# A helical minibinder against a MarR family regulator

The starting design is an 81-residue helical minibinder that rests against a MarR family DNA-binding transcriptional regulator from Bacillota.

Target sequence: MDRKEEFYDLMNIIYDVSDKISSYEKNPRTYGTDDLLHMIEAHTIEIIGNNKEITSSEIAKKMYKTKGAVSQTIDKLIQKGLVVKNSHPKDNRKFILELTENGKIVFGHHRRKDETAFDRYLDRLEEYSDEDFKNCKDILCKIFKLNT

Starting binder sequence: MSELDRELREFAAMLAEIFRLMEAGDLRRAQRLLNEAGRRMAAFDGEAGTPEQRATYRLIRSLKRIADDYLSENHDPFDAN

Predicted starting complex, target first:
Amino acid sequence: MDRKEEFYDLMNIIYDVSDKISSYEKNPRTYGTDDLLHMIEAHTIEIIGNNKEITSSEIAKKMYKTKGAVSQTIDKLIQKGLVVKNSHPKDNRKFILELTENGKIVFGHHRRKDETAFDRYLDRLEEYSDEDFKNCKDILCKIFKLNT
Amino acid sequence: MSELDRELREFAAMLAEIFRLMEAGDLRRAQRLLNEAGRRMAAFDGEAGTPEQRATYRLIRSLKRIADDYLSENHDPFDAN
């Protein structure tokens, strides 16, 4: 198979993965509380739980989402009692986002689910090196112009 | 409120079938039915109805949480068809 054919096969795989992820995102789930959460809501909780004093603008940047889409997700999480807005410690005209007690429960369950799945994936990938992962990441970032 | 009772009975029936499929080890079908239940329940107004109907819905959500936890430990949804 020549270079173009290998690249077209890679792109077809990426398209198939995108379809699977889209299907997964349509299925709301619970994560240790009774709240039904879409994948974007659970990911937003993950970002907030991993980052001190984060703003909605910073969340939008980290998730590659519009400010409007992130604002809608945050409003739903506040309504569910999983996230609160607090005054920024250095500028009380700015707001940061923090997890409530229930939000921390969701965060913990989401992380455990990911860790379990990622351990299975890493077992499948035992023959690949750390450099292989780095090269794959570099290729994807160049194809889609992601600057991480 | 017969429509609300019908919806609650449908959710309860879906969960009963999910638990039957999990017990039978048919985790792919259990996951598909759990996904459908989640989509329908996300559109449902859980604050509607009598206190008894709201309590019934809370029980249904608790049962769905048990199924979510079981399937996330025993079935990878990215491996499902």

The binder's helices 2 and 3 lie along a target loop running from N27 to L36. Helix 2 meets target N27 and P28, while helix 3 places R61, K64, R65 and D68 against the rest of the loop. The binder's C-terminal tail, including D76, P77 and F78, reaches the target helices that carry I21, Y24, R120 and Y121.

All structures and outcomes here are computed, with each effect judged by comparing predicted interfaces, and none is measured. Each variant is made from the best design so far, the incumbent, and compared with it. Mutations always refer to the binder.

## The tail and the helices before it

Q: What does F78->V do in the binder's tail?

A: The variant ranks lower. F78 lies against target I21 and Y24, whereas the valine version cannot be placed on the target with confidence. Valine is also hydrophobic, but it probably lacks the reach and broad face of the ring.

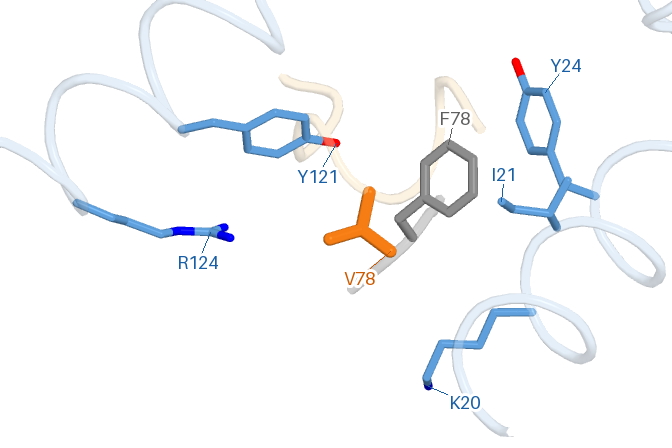
F78->V, overlaid on the incumbent's pose near target I21, Y24 and Y121, with the old side chain gray, the new one orange and target residues blue. The close-ups each come from a single predicted structure, whose polar contacts are dashed; the discussion ignores those that don't recur across predictions.

Q: How do A42->L in helix 2 and D76->H in the tail fare together?

A: They are expected to reduce affinity. A42 sits against target P28, and D76 forms a salt bridge with target R120 and a hydrogen bond with Y121. The variant's position is uncertain. Leucine may crowd the proline and histidine gives up the negative charge, but the pairing hides which matters.

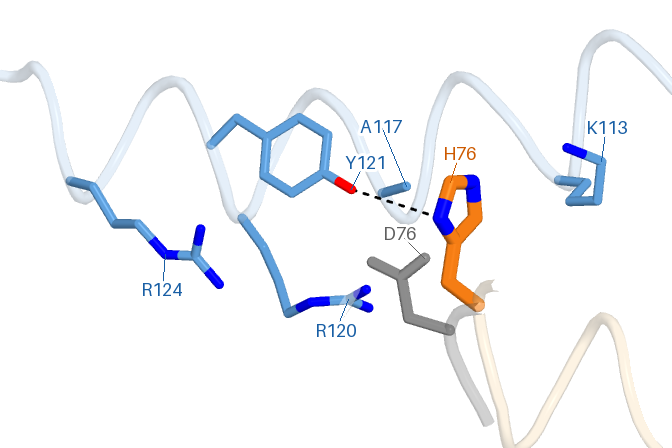
D76->H with target R120, Y121 and R124.

Q: What about D69->P in helix 3?

A: This is a much poorer predicted binder. D69 only grazes target H109, so lost contact hardly explains why no reliable complex emerges. Proline lacks the backbone NH that a helix needs, and it probably distorts the segment holding R65 and D68.

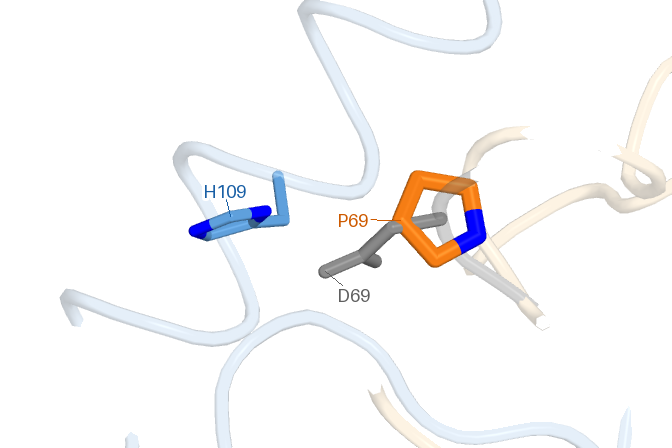
D69->P near target H109, overlaid on the incumbent's pose.

Q: What happens with M41->E in helix 2 plus P77->L in the tail?

A: The pair ranks far lower. M41 just brushes target L36 and P77 rests on target Y24, but the variant has no dependable placement. A charge beside leucine or a floppier tail could each be responsible.

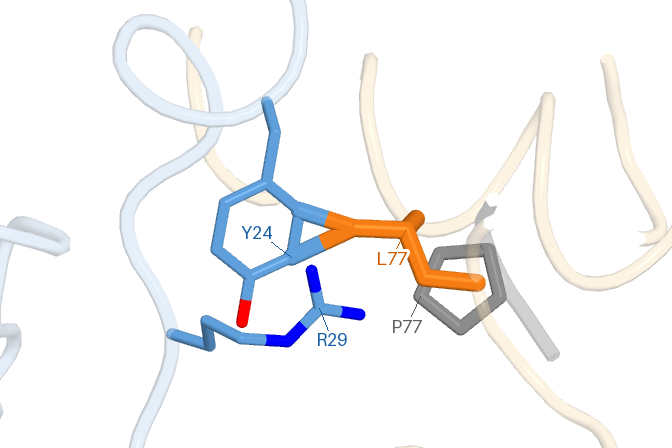
P77->L with target Y24 and R29.

Q: How does D68->R in helix 3 combine with F78->H?

A: The variant is expected to be a far weaker binder, and its binding mode is unresolved. D68 normally hydrogen-bonds to the side chain and backbone of target T30, next to R29, while F78 covers target I21 and Y24. Charge reversal and a more polar ring both look unfavorable, though their shares are unknown.

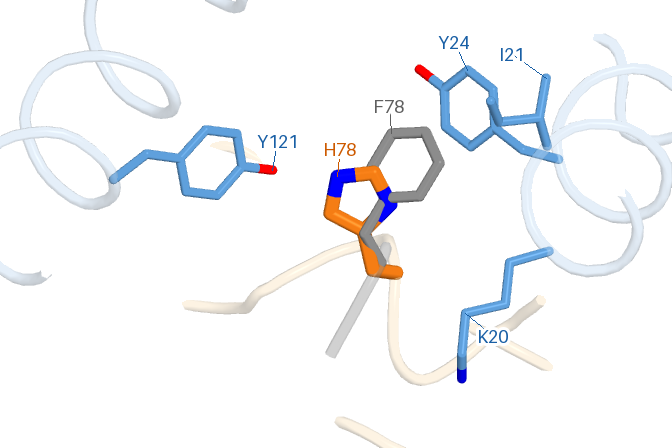
F78->H near target I21 and Y24, overlaid on the incumbent's pose.

## The helical body and the target's loop

Q: What does M41->F do in helix 2?

A: It ranks about level with the incumbent and is not kept. Like methionine, the ring only skims target L36. Elsewhere, binder R61 gains contact with target L36 and binder S72 hydrogen-bonds to target R29, while binder R65 loses its bond to the backbone of target G32. This marginal position seems to tolerate either hydrophobic side chain.

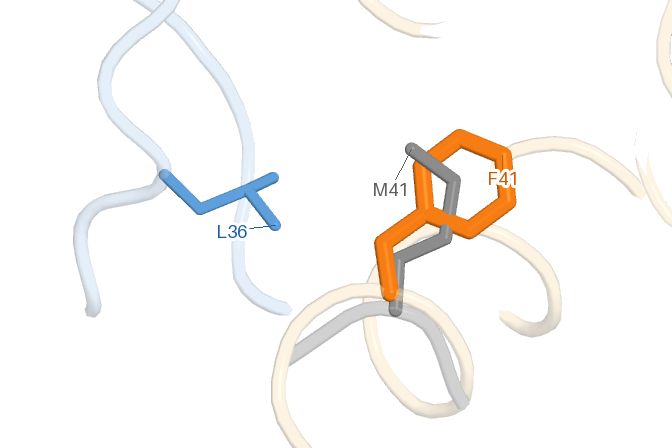
M41->F beside target L36.

Q: And D68->Q on its own?

A: It is expected to reduce affinity sharply. Aspartate's hydrogen bonds to target T30 give way to a complex too uncertain to read. Glutamine can also hydrogen-bond, but it is longer and neutral, which suggests that this site beside target R29 depends on short reach, negative charge or both.

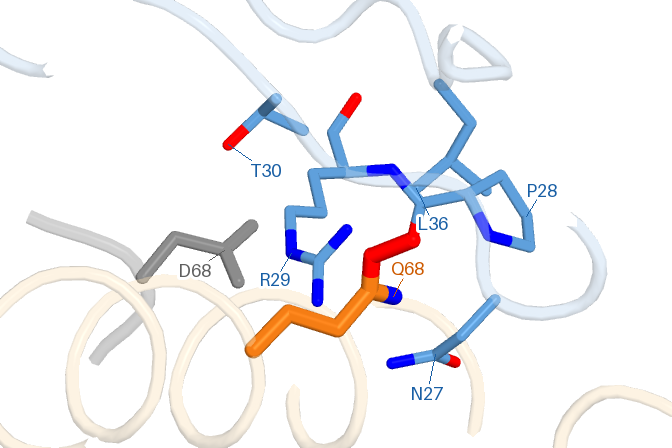
D68->Q with target P28, R29 and T30.

Q: What follows from L21->R in helix 1?

A: The result is a poorer predicted binder with no settled position on the target. Binder L21 has no consistent target contact, so the interface does not explain this. Replacing leucine with a charged residue might disturb the binder's own packing.

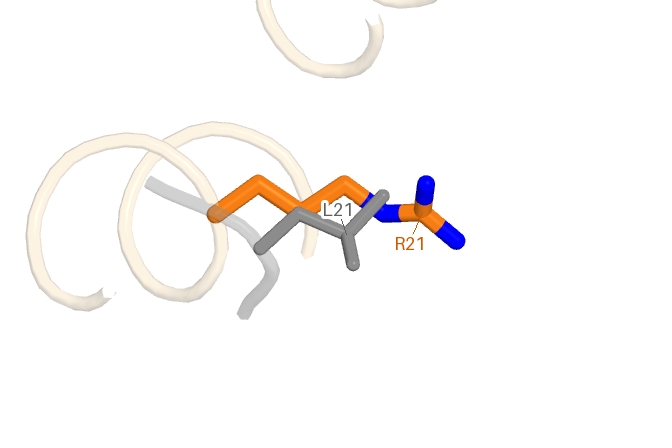
L21->R, with no target residue near enough to draw.

Q: How do Q31->W in helix 2 and R61->H in helix 3 fare?

A: Together they rank much lower. Q31 lies at the fringe of target R29, and R61 leans on target D34. With the variant's placement in doubt, either tryptophan's bulk or the loss of a long cation beside an aspartate could be the cause.

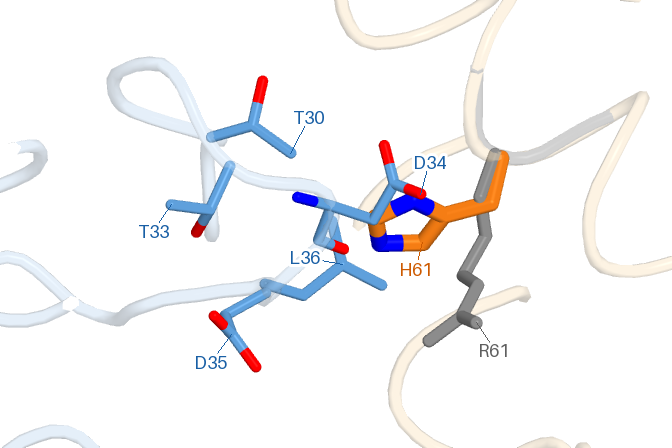
R61->H near target D34 and L36, overlaid on the incumbent's pose.

## Helix 3 and the tail

Q: What is the effect of F78->L?

A: The variant is expected to be a weaker binder. The packing of F78 on target I21 and Y24 has no trustworthy counterpart in the new model. Leucine is larger than valine yet also falls short, so a flat aromatic face may matter beyond hydrophobicity.

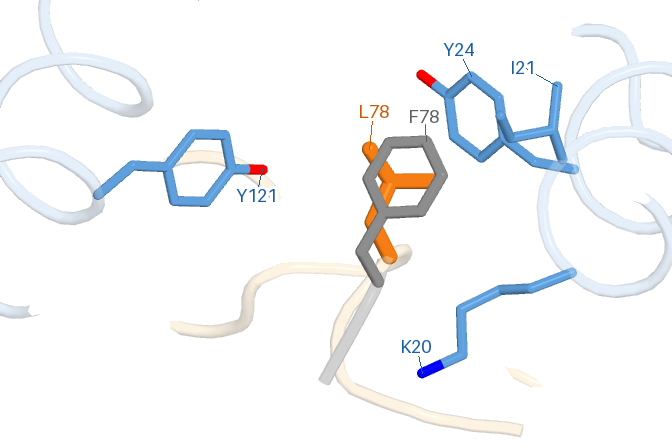
F78->L with target K20, I21, Y24 and Y121.

Q: What does R65->H do in helix 3?

A: It ranks lower, and the model finds no convincing fit. R65 stretches over target T30, G32 and T33, hydrogen-bonds to the G32 backbone and forms a salt bridge with D34. Histidine, shorter and mostly neutral, is unlikely to do all of that.

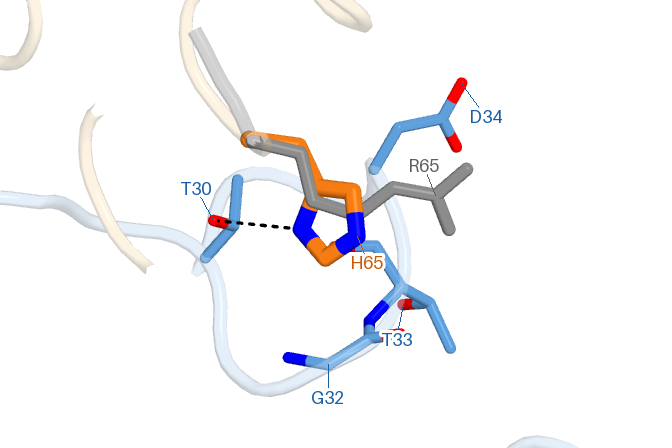
R65->H with target T30, G32, T33 and D34.

Q: What about N35->Q in helix 2 with D68->E?

A: This is a far poorer predicted binder, with an ill-defined complex. N35 rests against target N27, and D68 holds target T30. Each mutation keeps the functional group and adds a methylene, so reach may matter, although neither is isolated here.

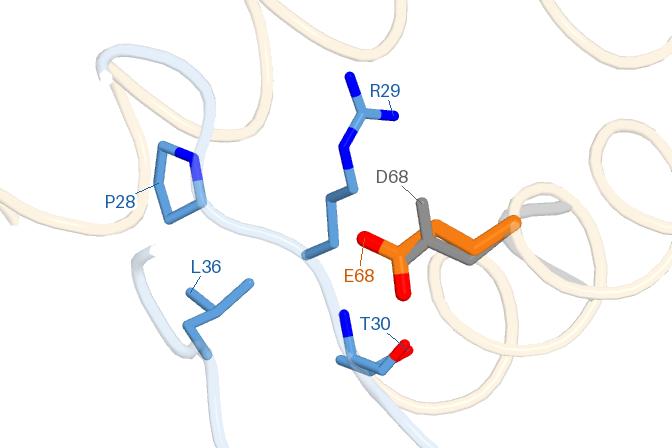
D68->E near target R29 and T30, overlaid on the incumbent's pose.

Q: How does P77->F fare in the tail?

A: A large drop in affinity is expected. P77 sits on target Y24, and the phenylalanine variant cannot be positioned reliably. Proline's compact ring and restricted backbone may hold the tail in shape, which would also fit the earlier result involving leucine.

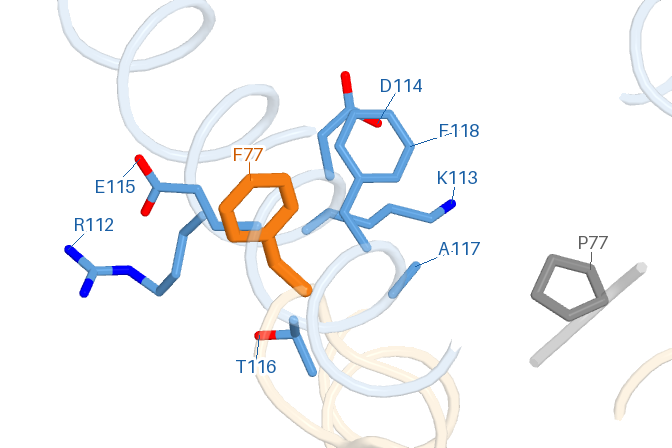
P77->F, overlaid on the incumbent's pose, with target R112 through F118.

Q: What comes of R61->Y together with D68->K?

A: The variant ranks far lower and its docking is unclear. The pair replaces the arginine against target D34 and the aspartate bonded to target T30. Lysine near target R29 is plausibly repelled, but the tyrosine may contribute too.

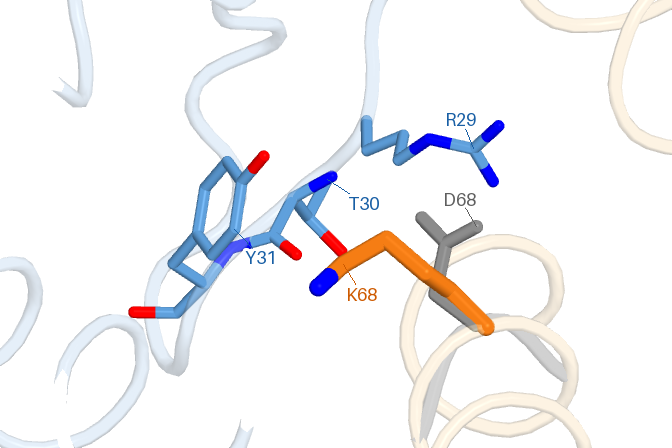
D68->K with target R29, T30 and Y31.

## The face toward target T30 and L36

Q: What does K64->F do in helix 3?

A: It is expected to enhance affinity greatly, and the variant becomes the incumbent. K64 touches only target L36, whereas F64 packs against both T30 and L36. The ring probably fills this nonpolar patch better than a flexible, charged chain.

Nearby contacts shift as well. Binder D68 trades its packing on target R29 for a salt bridge, and binder D68 and D69 both pair with target K113. Binder R65 gives up its hydrogen bond to the target G32 backbone.

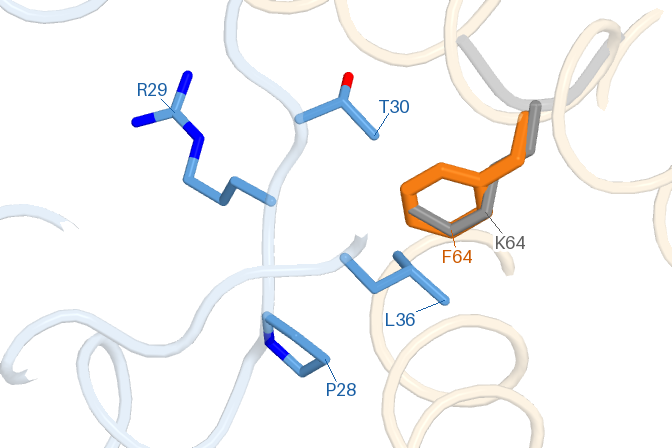
K64->F with target P28, R29, T30 and L36.

Q: What happens with F64->R at that same position?

A: The variant is a poorer predicted binder, so F64 stays. Arginine still touches target L36 and adds a hydrogen bond to the P28 backbone, but it loses the packing on T30. Binder D76 also gains contact with target Y121. As with lysine, a long cation seems less suited here than a nonpolar ring.

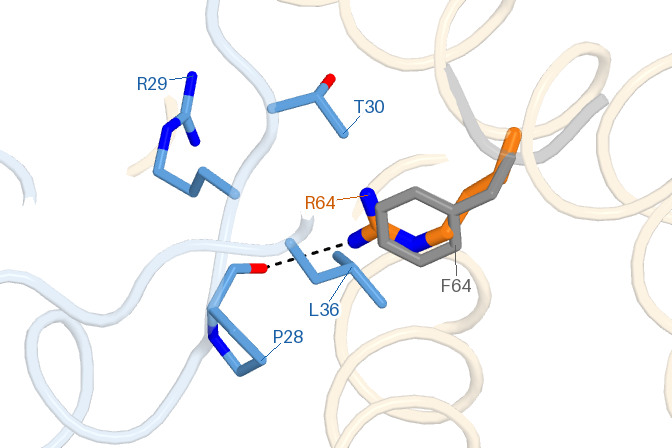
F64->R with target P28, T30 and L36.

Q: How do D68->E and F78->W fare on the incumbent?

A: They rank lower. E68 keeps the hydrogen bonds to target T30 and the salt bridge with K113, but merely packs on R29 where aspartate forms a salt bridge. F78 in this incumbent lies against target K20, Y24 and Y121. W78 keeps K20 and hydrogen-bonds to Y121, but leaves Y24.

Binder R61 replaces M41 against target L36, and binder S72 loses its bond to target R29. Either larger side chain could account for the decline.

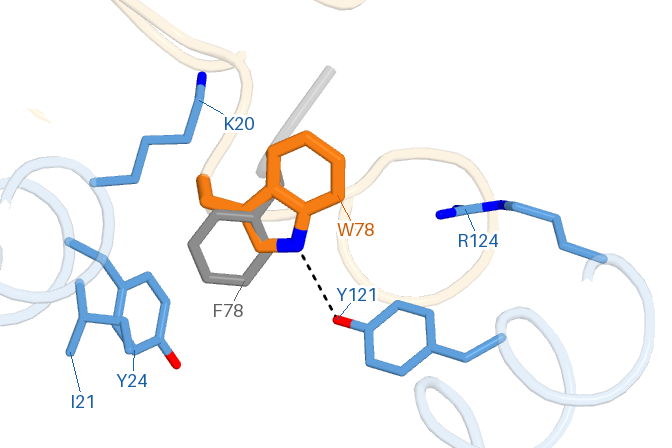
F78->W with target K20, Y24 and Y121.

## The edges of the interface

Q: What does R39->N do in helix 2?

A: Predicted affinity is essentially unchanged, and the incumbent stays. Asparagine preserves the hydrogen bond to target N27 while dropping arginine's contact with K26. Binder R61 again takes over from M41 at target L36. Arginine's length and charge appear dispensable here.

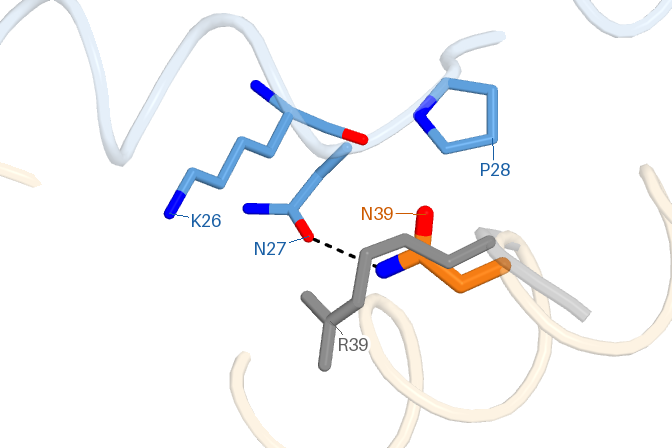
R39->N with target K26, N27 and P28.

Q: What about M22->I in helix 1 with H75->F in the tail?

A: This variant is expected to be a stronger binder and becomes the incumbent. Neither methionine nor isoleucine at 22 has a steady target contact. H75 only grazes target R120, while F75 hydrogen-bonds to it through the binder's backbone, and neighboring D76 gains packing on target Y121. The tail may be better seated, but the ring itself shows no packing on the target, and neither mutation can be credited alone.

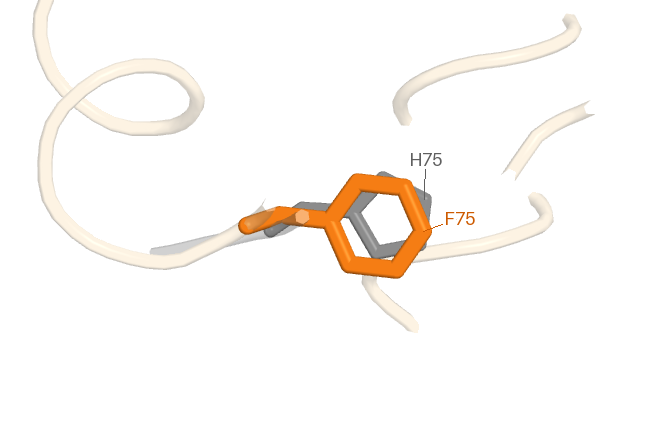
H75->F, with no target residue close enough to be shown.

## The whole interface

The best design overall carries K64->F, M22->I and H75->F. It ranks far higher than the start, and its interface is predicted with confidence.

Final binder sequence: MSELDRELREFAAMLAEIFRLIEAGDLRRAQRLLNEAGRRMAAFDGEAGTPEQRATYRLIRSLFRIADDYLSENFDPFDAN

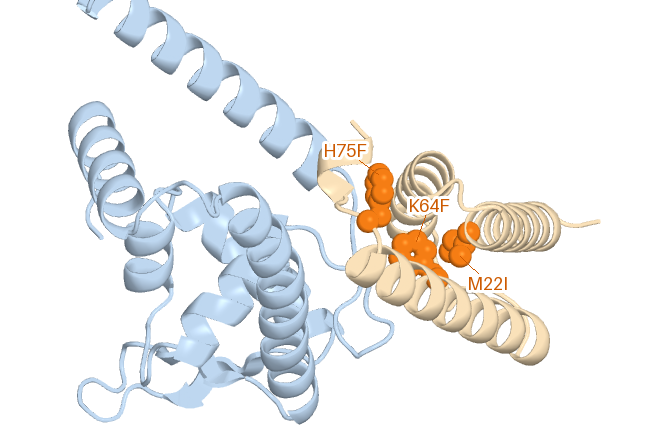
The final complex, with the target pale blue, the binder pale orange and side chains that differ from the start as orange spheres.

The predictions favor a binder that grips the target's loop with helix 3. Position 64 does best with a nonpolar ring across target T30 and L36. Position 65 favors arginine, lying along the loop to reach target D34, which binder R61 and S62 also engage. Position 68 favors aspartate, bonded to target T30 and paired with R29 and K113, with binder D69 also meeting K113.

In the tail, the models favor proline at 77 against target Y24 and phenylalanine at 78 against K20, I21 and Y24. Binder D76 contacts target Y121 and R124, and the backbone at 75 bonds to R120. Helix 2 allows some freedom, accepting asparagine at 39 and phenylalanine at 41.

The predictions argue against long cations at 64, histidine at 65, longer, neutral or positive side chains at 68, and proline at 69. They also discourage replacing P77 or F78 with the alternatives tried, or putting arginine at binder position 21, even though it makes no steady contact with the target.